User: A glutamate sits among the greasy side chains on the strands of this target, the N-terminal domain of a bacterial ATP synthase F1 delta/epsilon subunit. What does a nanobody need to fit there?

The target sequence is: MKKFKFELVGIEKNYLEEEIEALICETDLGEISILANHHPLITVVKKGEIKIKKNGEIQKILLPFDSILEVKENKARILTMFPI

The starting nanobody is: QVQLQESGGGLVQAGGSLRLSCAVSGITGSIDYMYWYRQAPGKQRELVAIIAVNGVPLYADSAKGRFTISRDNTKNTVYLQMDNLKPEDTAVYYCNALHDGKSYWGQGTQVTVSS

Predicted complex (target, then binder):
């Protein structure tokens, strides 16, 4: 499975940086899945549970606030408004 | 060198409106993220709103429905339209630009809302 870099960042702190296989999250238009080499995208991710697939295993991460997802150049970044 | 210049603050009565502006110089191209923060006396600085390069905004709960963040990428300027102002909105409002992993701050503009 191809991998891409995932970052979970705040305004002044990086919370997580890993290579992953998939990011699953909820947007205003429904659930989306981000895989390697996904087309460029900036959108809102709703607060709640997101999932990352790493080495075949699903990890769940709680977003306490709506956040911004940015996808480009084989990287996905979730920028949170407030500290987690 | 990067400089942020805020303007548009002042004294306004409750229920009134203000429009803040922040012009960013010293950065080529469009800025990744632009923010408004505020700090009331004796309180911690809090995020008010953020806007991404494509115009996608997010608001803190205290700002939803009353404040509107916007940006003009040709001028590298971010705005905060503040409507239905309340005394609780009294604070110094700071502009911030996040670009290429670096964060830059303005000096702040005072907003005072009288009852």
């Amino acid at each position: 499975m191809k991998k891409f870099k995932f970052e979970l960042v705040g305004i002044e702190k990086n919370y997580l940086e890993e290579e992953i296989e998939a990011l699953i999250c909820e947007t205003d238009l429904g659930e989306i899945s981000i895989l390697a080499n996904h087309h460029p995208l900036i959108t809102v991710v709703k607060k709640g549970e997101i999932k990352i697939k790493k080495n075949g295993e699903i990890q769940k991460i709680l977003l306490p606030f709506d956040s911004i997802l940015e996808v480009k150049e084989n990287k996905a970044r979730i920028l949170t408004m407030f500290p987690i | 060198q990067v400089q942020l210049q805020e303007s548009g603050g002042g004294l306004v009565q409750a229920g009134g409106s203000l429009r803040l502006s922040c012009a960013v110089s010293g950065i080529t191209g469009s800025i990744d993220y632009m923010y408004w923060y505020r700090q009331a006396p004796g309180k911690q600085r809090e995020l008010v709103a953020i806007i991404a390069v494509n115009g996608v905004p997010l608001y803190a709960d205290s700002a939803k429905g009353r404040f509107t963040i916007s940006r003009d990428n040709t001028k590298n300027t971010v705005y905060l339209q503040m409507d239905n102002l309340k005394p609780e909105d009294t604070a110094v409002y700071y502009c911030n630009a996040l670009h290429d992993g670096k964060s830059y701050w303005g000096q702040g503009t005072q907003v005072t809302v009288s009852s």

Advisor: Every structure and binding effect here comes from computation, not measurement. Numbering is sequential along each chain, with no antibody scheme. The glutamate is target E70, and the nanobody's CDR1 and CDR2 lie over the surface beside it. Each variant is compared with the baseline, the best design so far.

User: Take N to S at position 54 in CDR2. N54 rests on target I42 and hydrogen-bonds to its backbone. What is the expected effect on binding?

Advisor: It is expected to diminish binding, so the baseline stays. No reliable pose emerges. Serine may be too short to reach I42 as asparagine does.

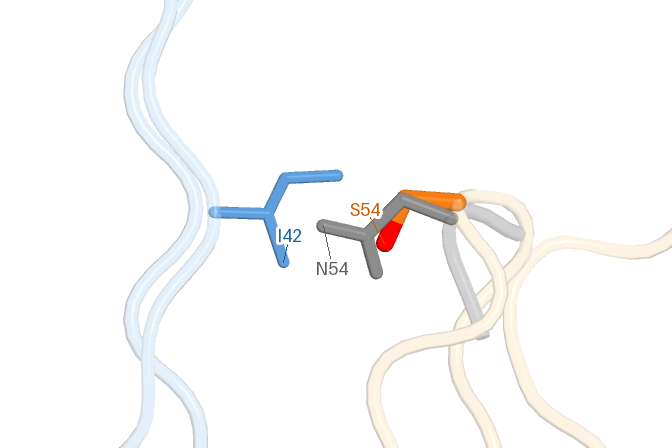
N to S at position 54 beside target I42, with the old side chain gray, the new one orange and the target's residues blue. Here and below, any dashes link polar atoms that lie close in one sampled model; only those that persist from model to model count as bonds in the text.

User: Next are M to F at position 34 in CDR1 and P to L at position 57 in CDR2. M34 has no lasting contact, and P57 grazes target V44. Does the binder hold on differently?

Advisor: Yes, it is predicted to hold on better, and both swaps enter the baseline. Neither position changes its contacts, but binder N96 and W105 now reach target I11, while binder Y33 leaves target I68. The effect may be indirect, through loop shape, and neither swap can be credited alone.

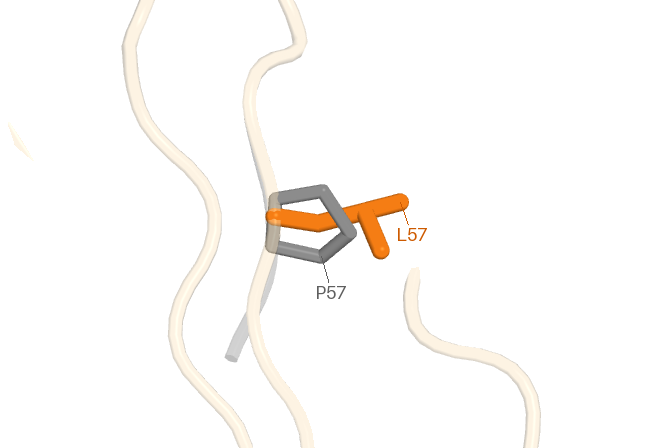
P to L at position 57, with no target residue near enough to draw.

User: Binder Y59 in CDR2 only brushes target M81. Is Y to F at position 59 affinity-enhancing or affinity-reducing?

Advisor: It is expected to be neither, so tyrosine stays. Phenylalanine brushes M81 just as lightly, suggesting the hydroxyl contributes little.

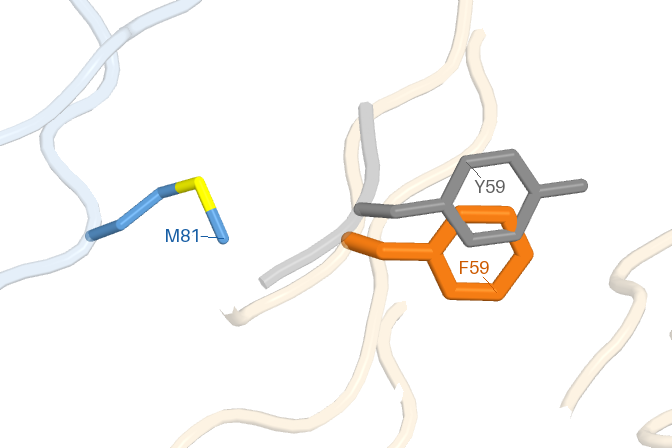
Y to F at position 59, with target M81.

User: Binder L58 in CDR2 lies against target V44, D66, S67, I68 and M81, while G101 in CDR3 has no regular partner. Does L to V at position 58, with G to L at position 101, help or hurt?

Advisor: It hurts predicted binding, and both are dropped. V58 keeps every partner except M81, L101 skims target R77, and binder N96 loses target I11. Valine's shorter reach could be responsible, though the pair leaves that open.

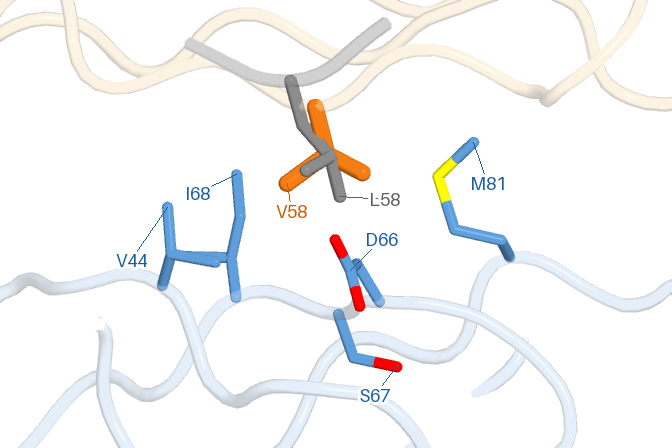
L to V at position 58, with target V44, D66, S67, I68 and M81.

User: Binder Y33 in CDR1 presses on target E70 and L79 and hydrogen-bonds to E70. Is the binder improved by Y to Q at position 33?

Advisor: It appears not; predicted binding worsens sharply, leaving the baseline unchanged. The variant has no dependable pose. Glutamine can donate a hydrogen bond, but probably cannot replace a broad ring lying on a hydrophobic surface.

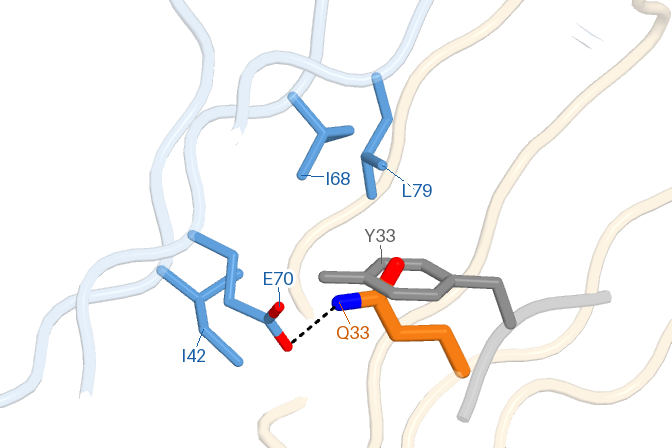
Y to Q at position 33, with target I42, I68, E70 and L79.

User: Now take L to Q at position 58 and L to I at position 98. L58 covers the patch around target I68, and L98 in CDR3 has no stable contact. Better, worse or tie?

Advisor: Much worse, by prediction, and neither is kept. The model cannot place this variant with confidence. Burying a polar amide against greasy side chains is a plausible cost, although the swap at 98 may contribute.

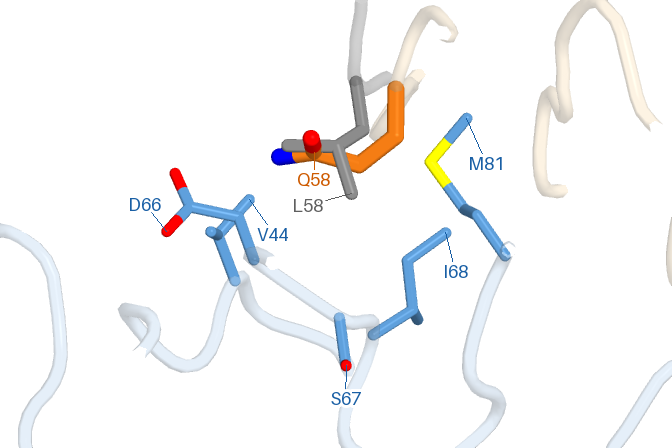
L to Q at position 58, with target V44, D66, S67, I68 and M81.

User: What should I expect from Y to V at position 33 with L to F at position 57? Y33 meets target E70 and L79, and L57 grazes target V44.

Advisor: Expect diminished binding, so the baseline stands. V33 touches only L79, and F57 still just grazes V44. Binder D32 forms a salt bridge with target K72 but also nears the like-charged E70. Binder N54 regains its backbone bond to target I42, while Y35 and N96 lose target I11. Losing tyrosine's bond to E70 is one likely cost.

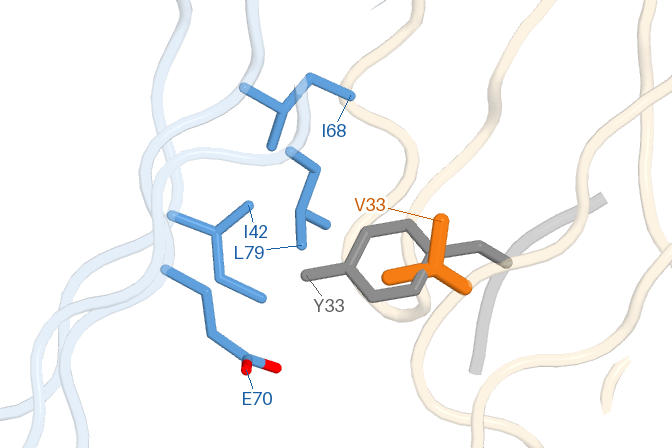
Y to V at position 33, with target I42, I68, E70 and L79.

User: With L to F at position 58 alone, replacing the leucine on target V44, D66, S67, I68 and M81, does the grip change?

Advisor: Yes, it is predicted to lose much of its hold, so leucine stays. No convincing pose is found. Phenylalanine is also hydrophobic, which suggests this spot selects for size and shape too.

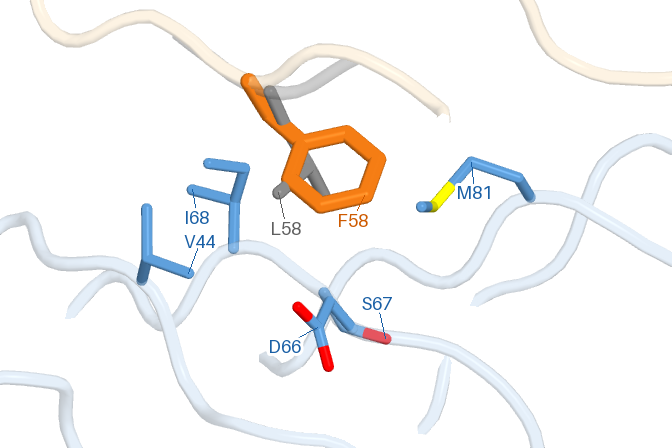
L to F at position 58, with target V44, D66, S67, I68 and M81.

User: Binder N96, at the base of CDR3, rests on target I11. Would N to V at position 96 raise or lower affinity?

Advisor: Neither is expected, and the swap is not kept. Valine makes no lasting contact, so asparagine's touch on I11 seems worth little.

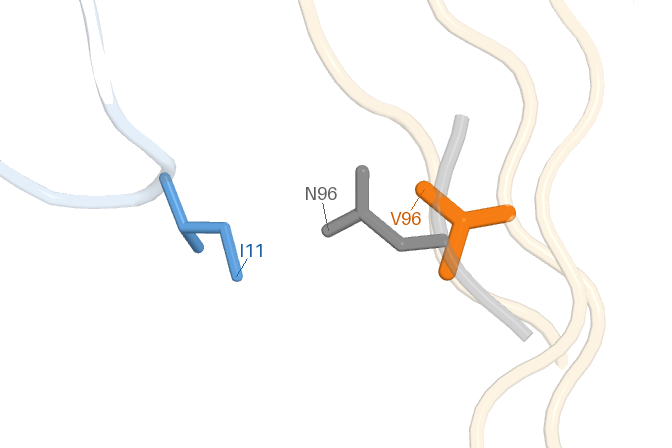
N to V at position 96, with target I11.

User: Y33 bonds to target E70 and leans on L79, and binder I50 in CDR2 sits on target I68. Does Y to F at position 33, with I to L at position 50, help or hurt?

Advisor: The prediction is that it hurts, so both are discarded. F33 spreads over target I42, I68, E70 and L79 but cannot hydrogen-bond to the glutamate. L50 keeps I68, while binder Y35 and N96 lose target I11. Wider packing may not repay the missing hydroxyl, though L50 could share the blame.

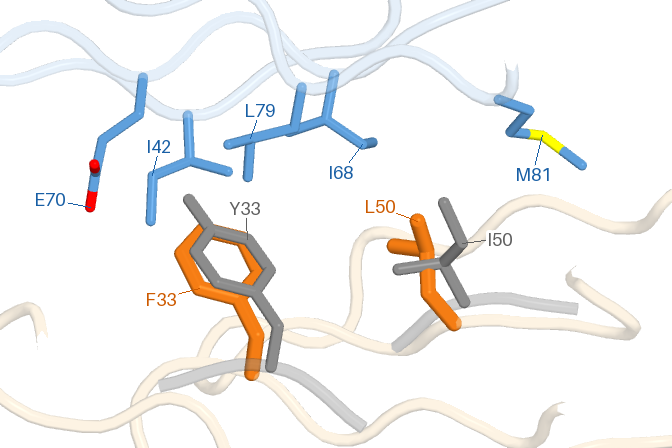
Y to F at position 33 and I to L at position 50, with target I42, I68, E70, L79 and M81.

User: Binder Y35 in CDR1 touches target I11, and V56 in CDR2 touches target I42 and T43. Do Y to K at position 35 and V to D at position 56 improve the binder?

Advisor: It appears not; computed binding falls steeply, and the baseline remains. No trustworthy pose results. Both swaps put a charge against uncharged surface, where shedding water is costly, and either could be responsible.

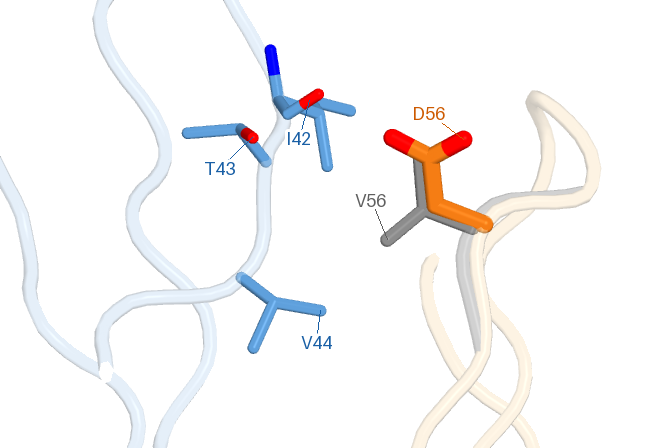
V to D at position 56, laid onto the earlier design's pose, with target I42, T43 and V44.

User: Consider I to G at position 50 with N to M at position 96. I50 sits on target I68, and N96 on target I11. Better, worse or tie?

Advisor: Far better in the prediction, and this becomes the baseline. G50 has no steady partner, and M96 only brushes target M81. Around them, binder Y33 regains I68, Y35 moves from I11 to M81, and framework Y37 hydrogen-bonds to the M81 backbone. Binder L47 gives up M81, and L58 gives up target V44. Removing bulk may let the target settle against the tyrosines, but this variant cannot separate the two swaps.

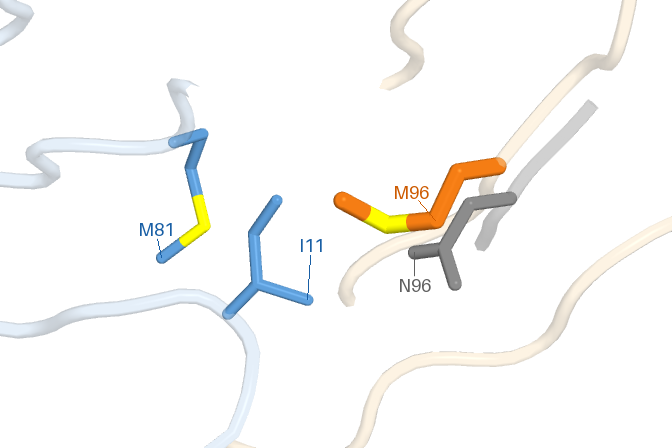
N to M at position 96, with target I11 and M81.

User: Y33 now covers target I68, E70 and L79, and M96 brushes target M81. What is the expected effect of Y to H at position 33 with M to F at position 96?

Advisor: Binding is expected to diminish, and neither swap stays. H33 keeps the E70 hydrogen bond but packs only against L79. F96 leans on M81, and binder D32 comes near E70, acid beside acid. The smaller ring may cover too little, though F96 could also matter.

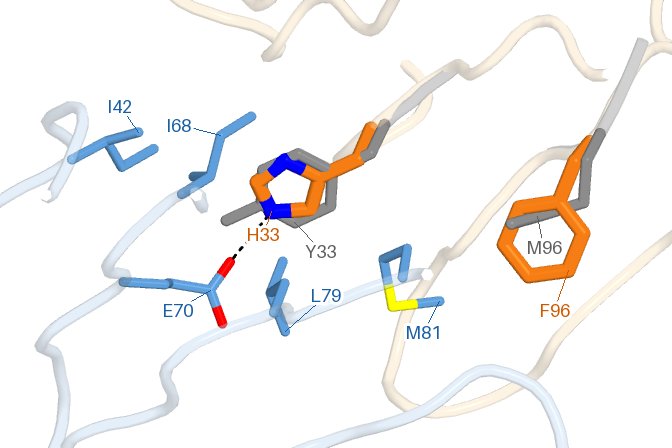
Y to H at position 33 and M to F at position 96, with target I42, I68, E70, L79 and M81.

User: Binder G101 now skims target R77. With G to L at position 101 by itself, does the binder hold on differently?

Advisor: Yes, the modelled hold is better, and L101 joins the baseline. Leucine lies against R77, and binder L58 picks up target S67. Arginine's long carbon stem probably offers leucine a useful surface. The earlier setback with this swap may reflect its partner V58 or the older baseline.

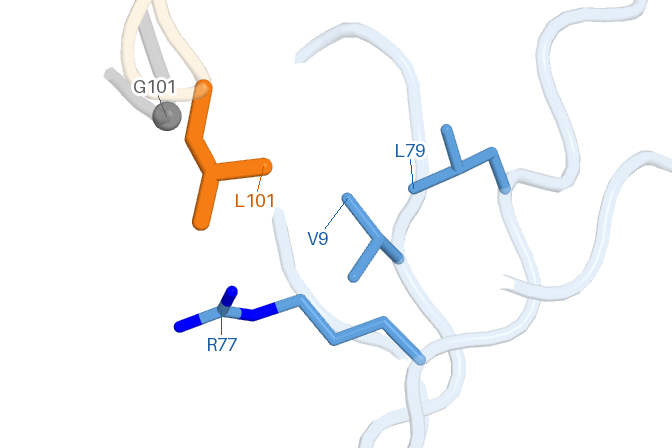
G to L at position 101, with target V9, R77 and L79.

User: Binder G50 has no lasting target contact. Is G to L at position 50 enhancing or reducing?

Advisor: It is expected to reduce affinity greatly, so glycine stays. L50 reaches target I68 and M81, but the pose shifts. Binder L47 and L58 gain M81, and N54 bonds to the target I42 backbone, while Y35 and Y37 lose M81, including Y37's hydrogen bond. The space left by glycine seems worth more than the contacts made by filling it.

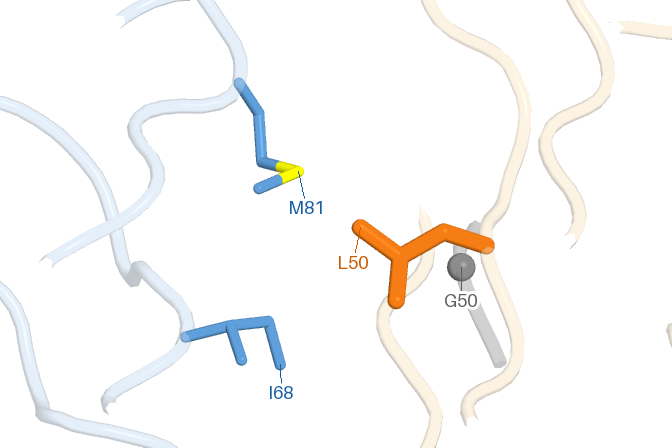
G to L at position 50, with target I68 and M81.

User: Binder N54 rests on target I42, and M96 brushes target M81. Does N to Y at position 54, with M to L at position 96, help or hurt?

Advisor: It hurts badly in the model, and both are dropped. Y54 hardly reaches I42, and L96 has no stable contact. Binder S103 gains a hydrogen bond to the target I11 backbone, but Y33 packs less on target E70, and framework Y37 and R45 lose target P83. Either swap may unsettle the wider fit.

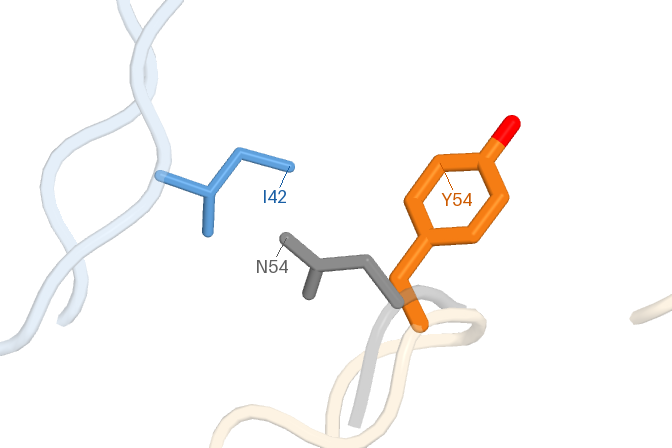
N to Y at position 54, with target I42.

User: G50 has no partner, and L58 lies on target D66, S67 and I68. Is the binder improved by G to L at position 50 with L to V at position 58?

Advisor: It appears not; predicted binding is much weaker, and the baseline holds. The pose is too uncertain to interpret. Leucine at 50 is already costly alone, and shortening position 58 offers no rescue.

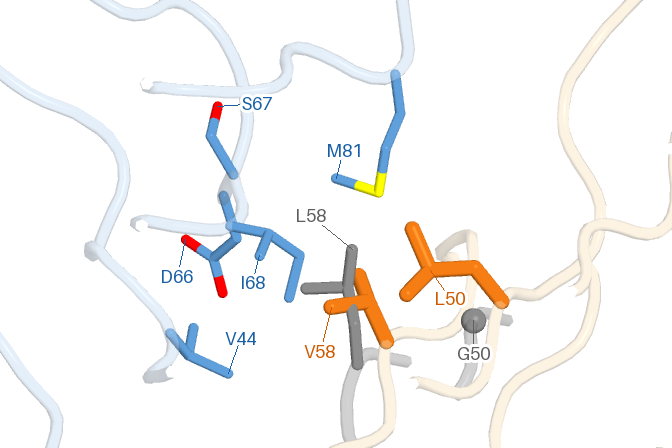
L to V at position 58 and G to L at position 50, with target V44, D66, S67, I68 and M81.

User: Y33 spans target I68, E70 and L79 and bonds to E70. Is Y to N at position 33 better, worse or a tie?

Advisor: It is predicted to be far worse, so tyrosine stays. No credible pose appears. Asparagine likely lacks both the reach for E70 and the surface for the hydrophobic neighbours.

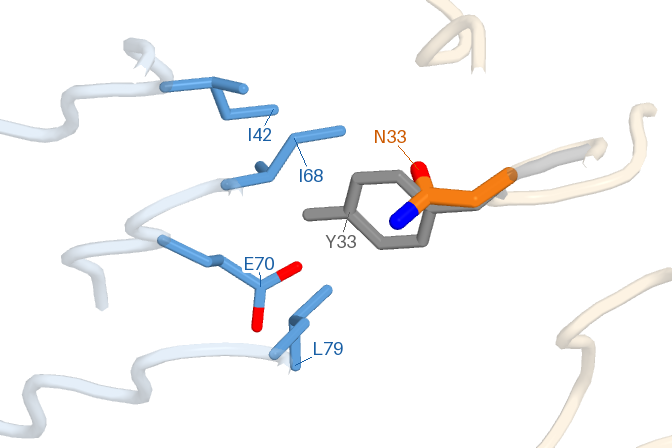
Y to N at position 33, laid onto the earlier design's pose, with target I42, I68, E70 and L79.

User: Binder M96 makes only a glancing contact with target M81. What should M to N at position 96 do?

Advisor: It is expected to diminish binding greatly, so methionine stays. N96 has no steady partner. So light a lost contact doesn't explain the drop; methionine may support the surrounding side chains in this pose.

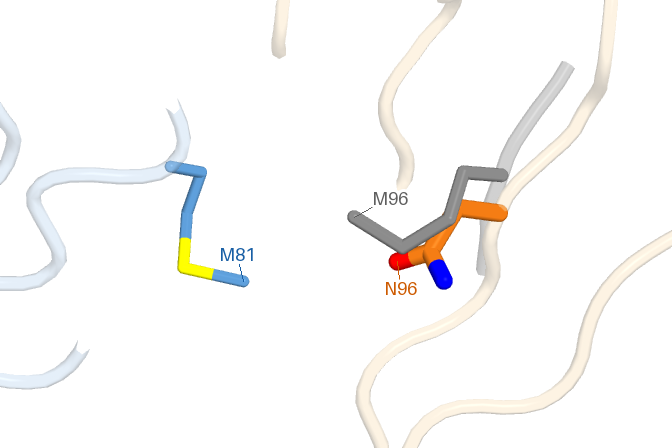
M to N at position 96, with target M81.

User: Which design is best overall?

Advisor: The current baseline, with a confidently modelled interface and far better predicted binding than the start. It carries M to F at position 34, I to G at position 50, P to L at position 57, N to M at position 96 and G to L at position 101.

Its sequence is: QVQLQESGGGLVQAGGSLRLSCAVSGITGSIDYFYWYRQAPGKQRELVAGIAVNGVLLYADSAKGRFTISRDNTKNTVYLQMDNLKPEDTAVYYCMALHDLKSYWGQGTQVTVSS

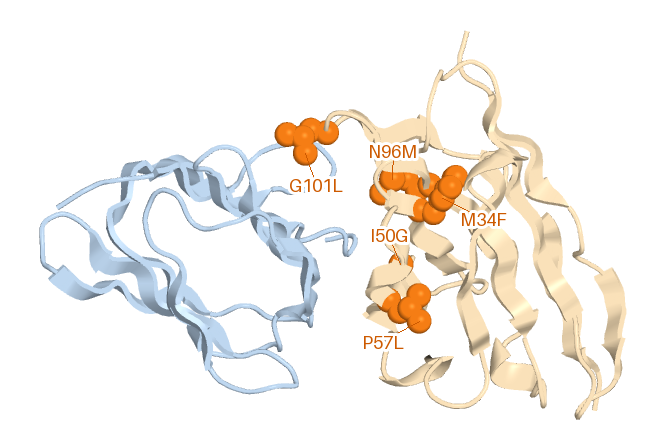
The whole final complex, with the target pale blue, the binder pale orange and side chains that differ from the start as orange spheres.

User: What does this target want from a binder?

Advisor: The predictions favor tyrosine at binder position 33, with its ring on target I68 and L79 and its hydroxyl on E70. They favor leucine at 58 against target D66, S67 and I68, and leucine at 101 along target R77. Compact N54 and V56 cover target I42.

They also favor glycine at 50 together with methionine at 96. In that setting, binder Y35, Y37 and L98 gather around target M81, with Y37 bonding to its backbone. Binder Y37 and R45 meet target P83, and Y37 and W105 meet target I11.

They argue against giving up either the ring or the hydroxyl at 33, putting leucine at 50, or shortening 54 to serine or 96 to asparagine. Aromatic bulk at 58 is disfavored too. On the weaker evidence of paired swaps, they also suggest avoiding a smaller or polar residue at 58 and charges at 35 and 56.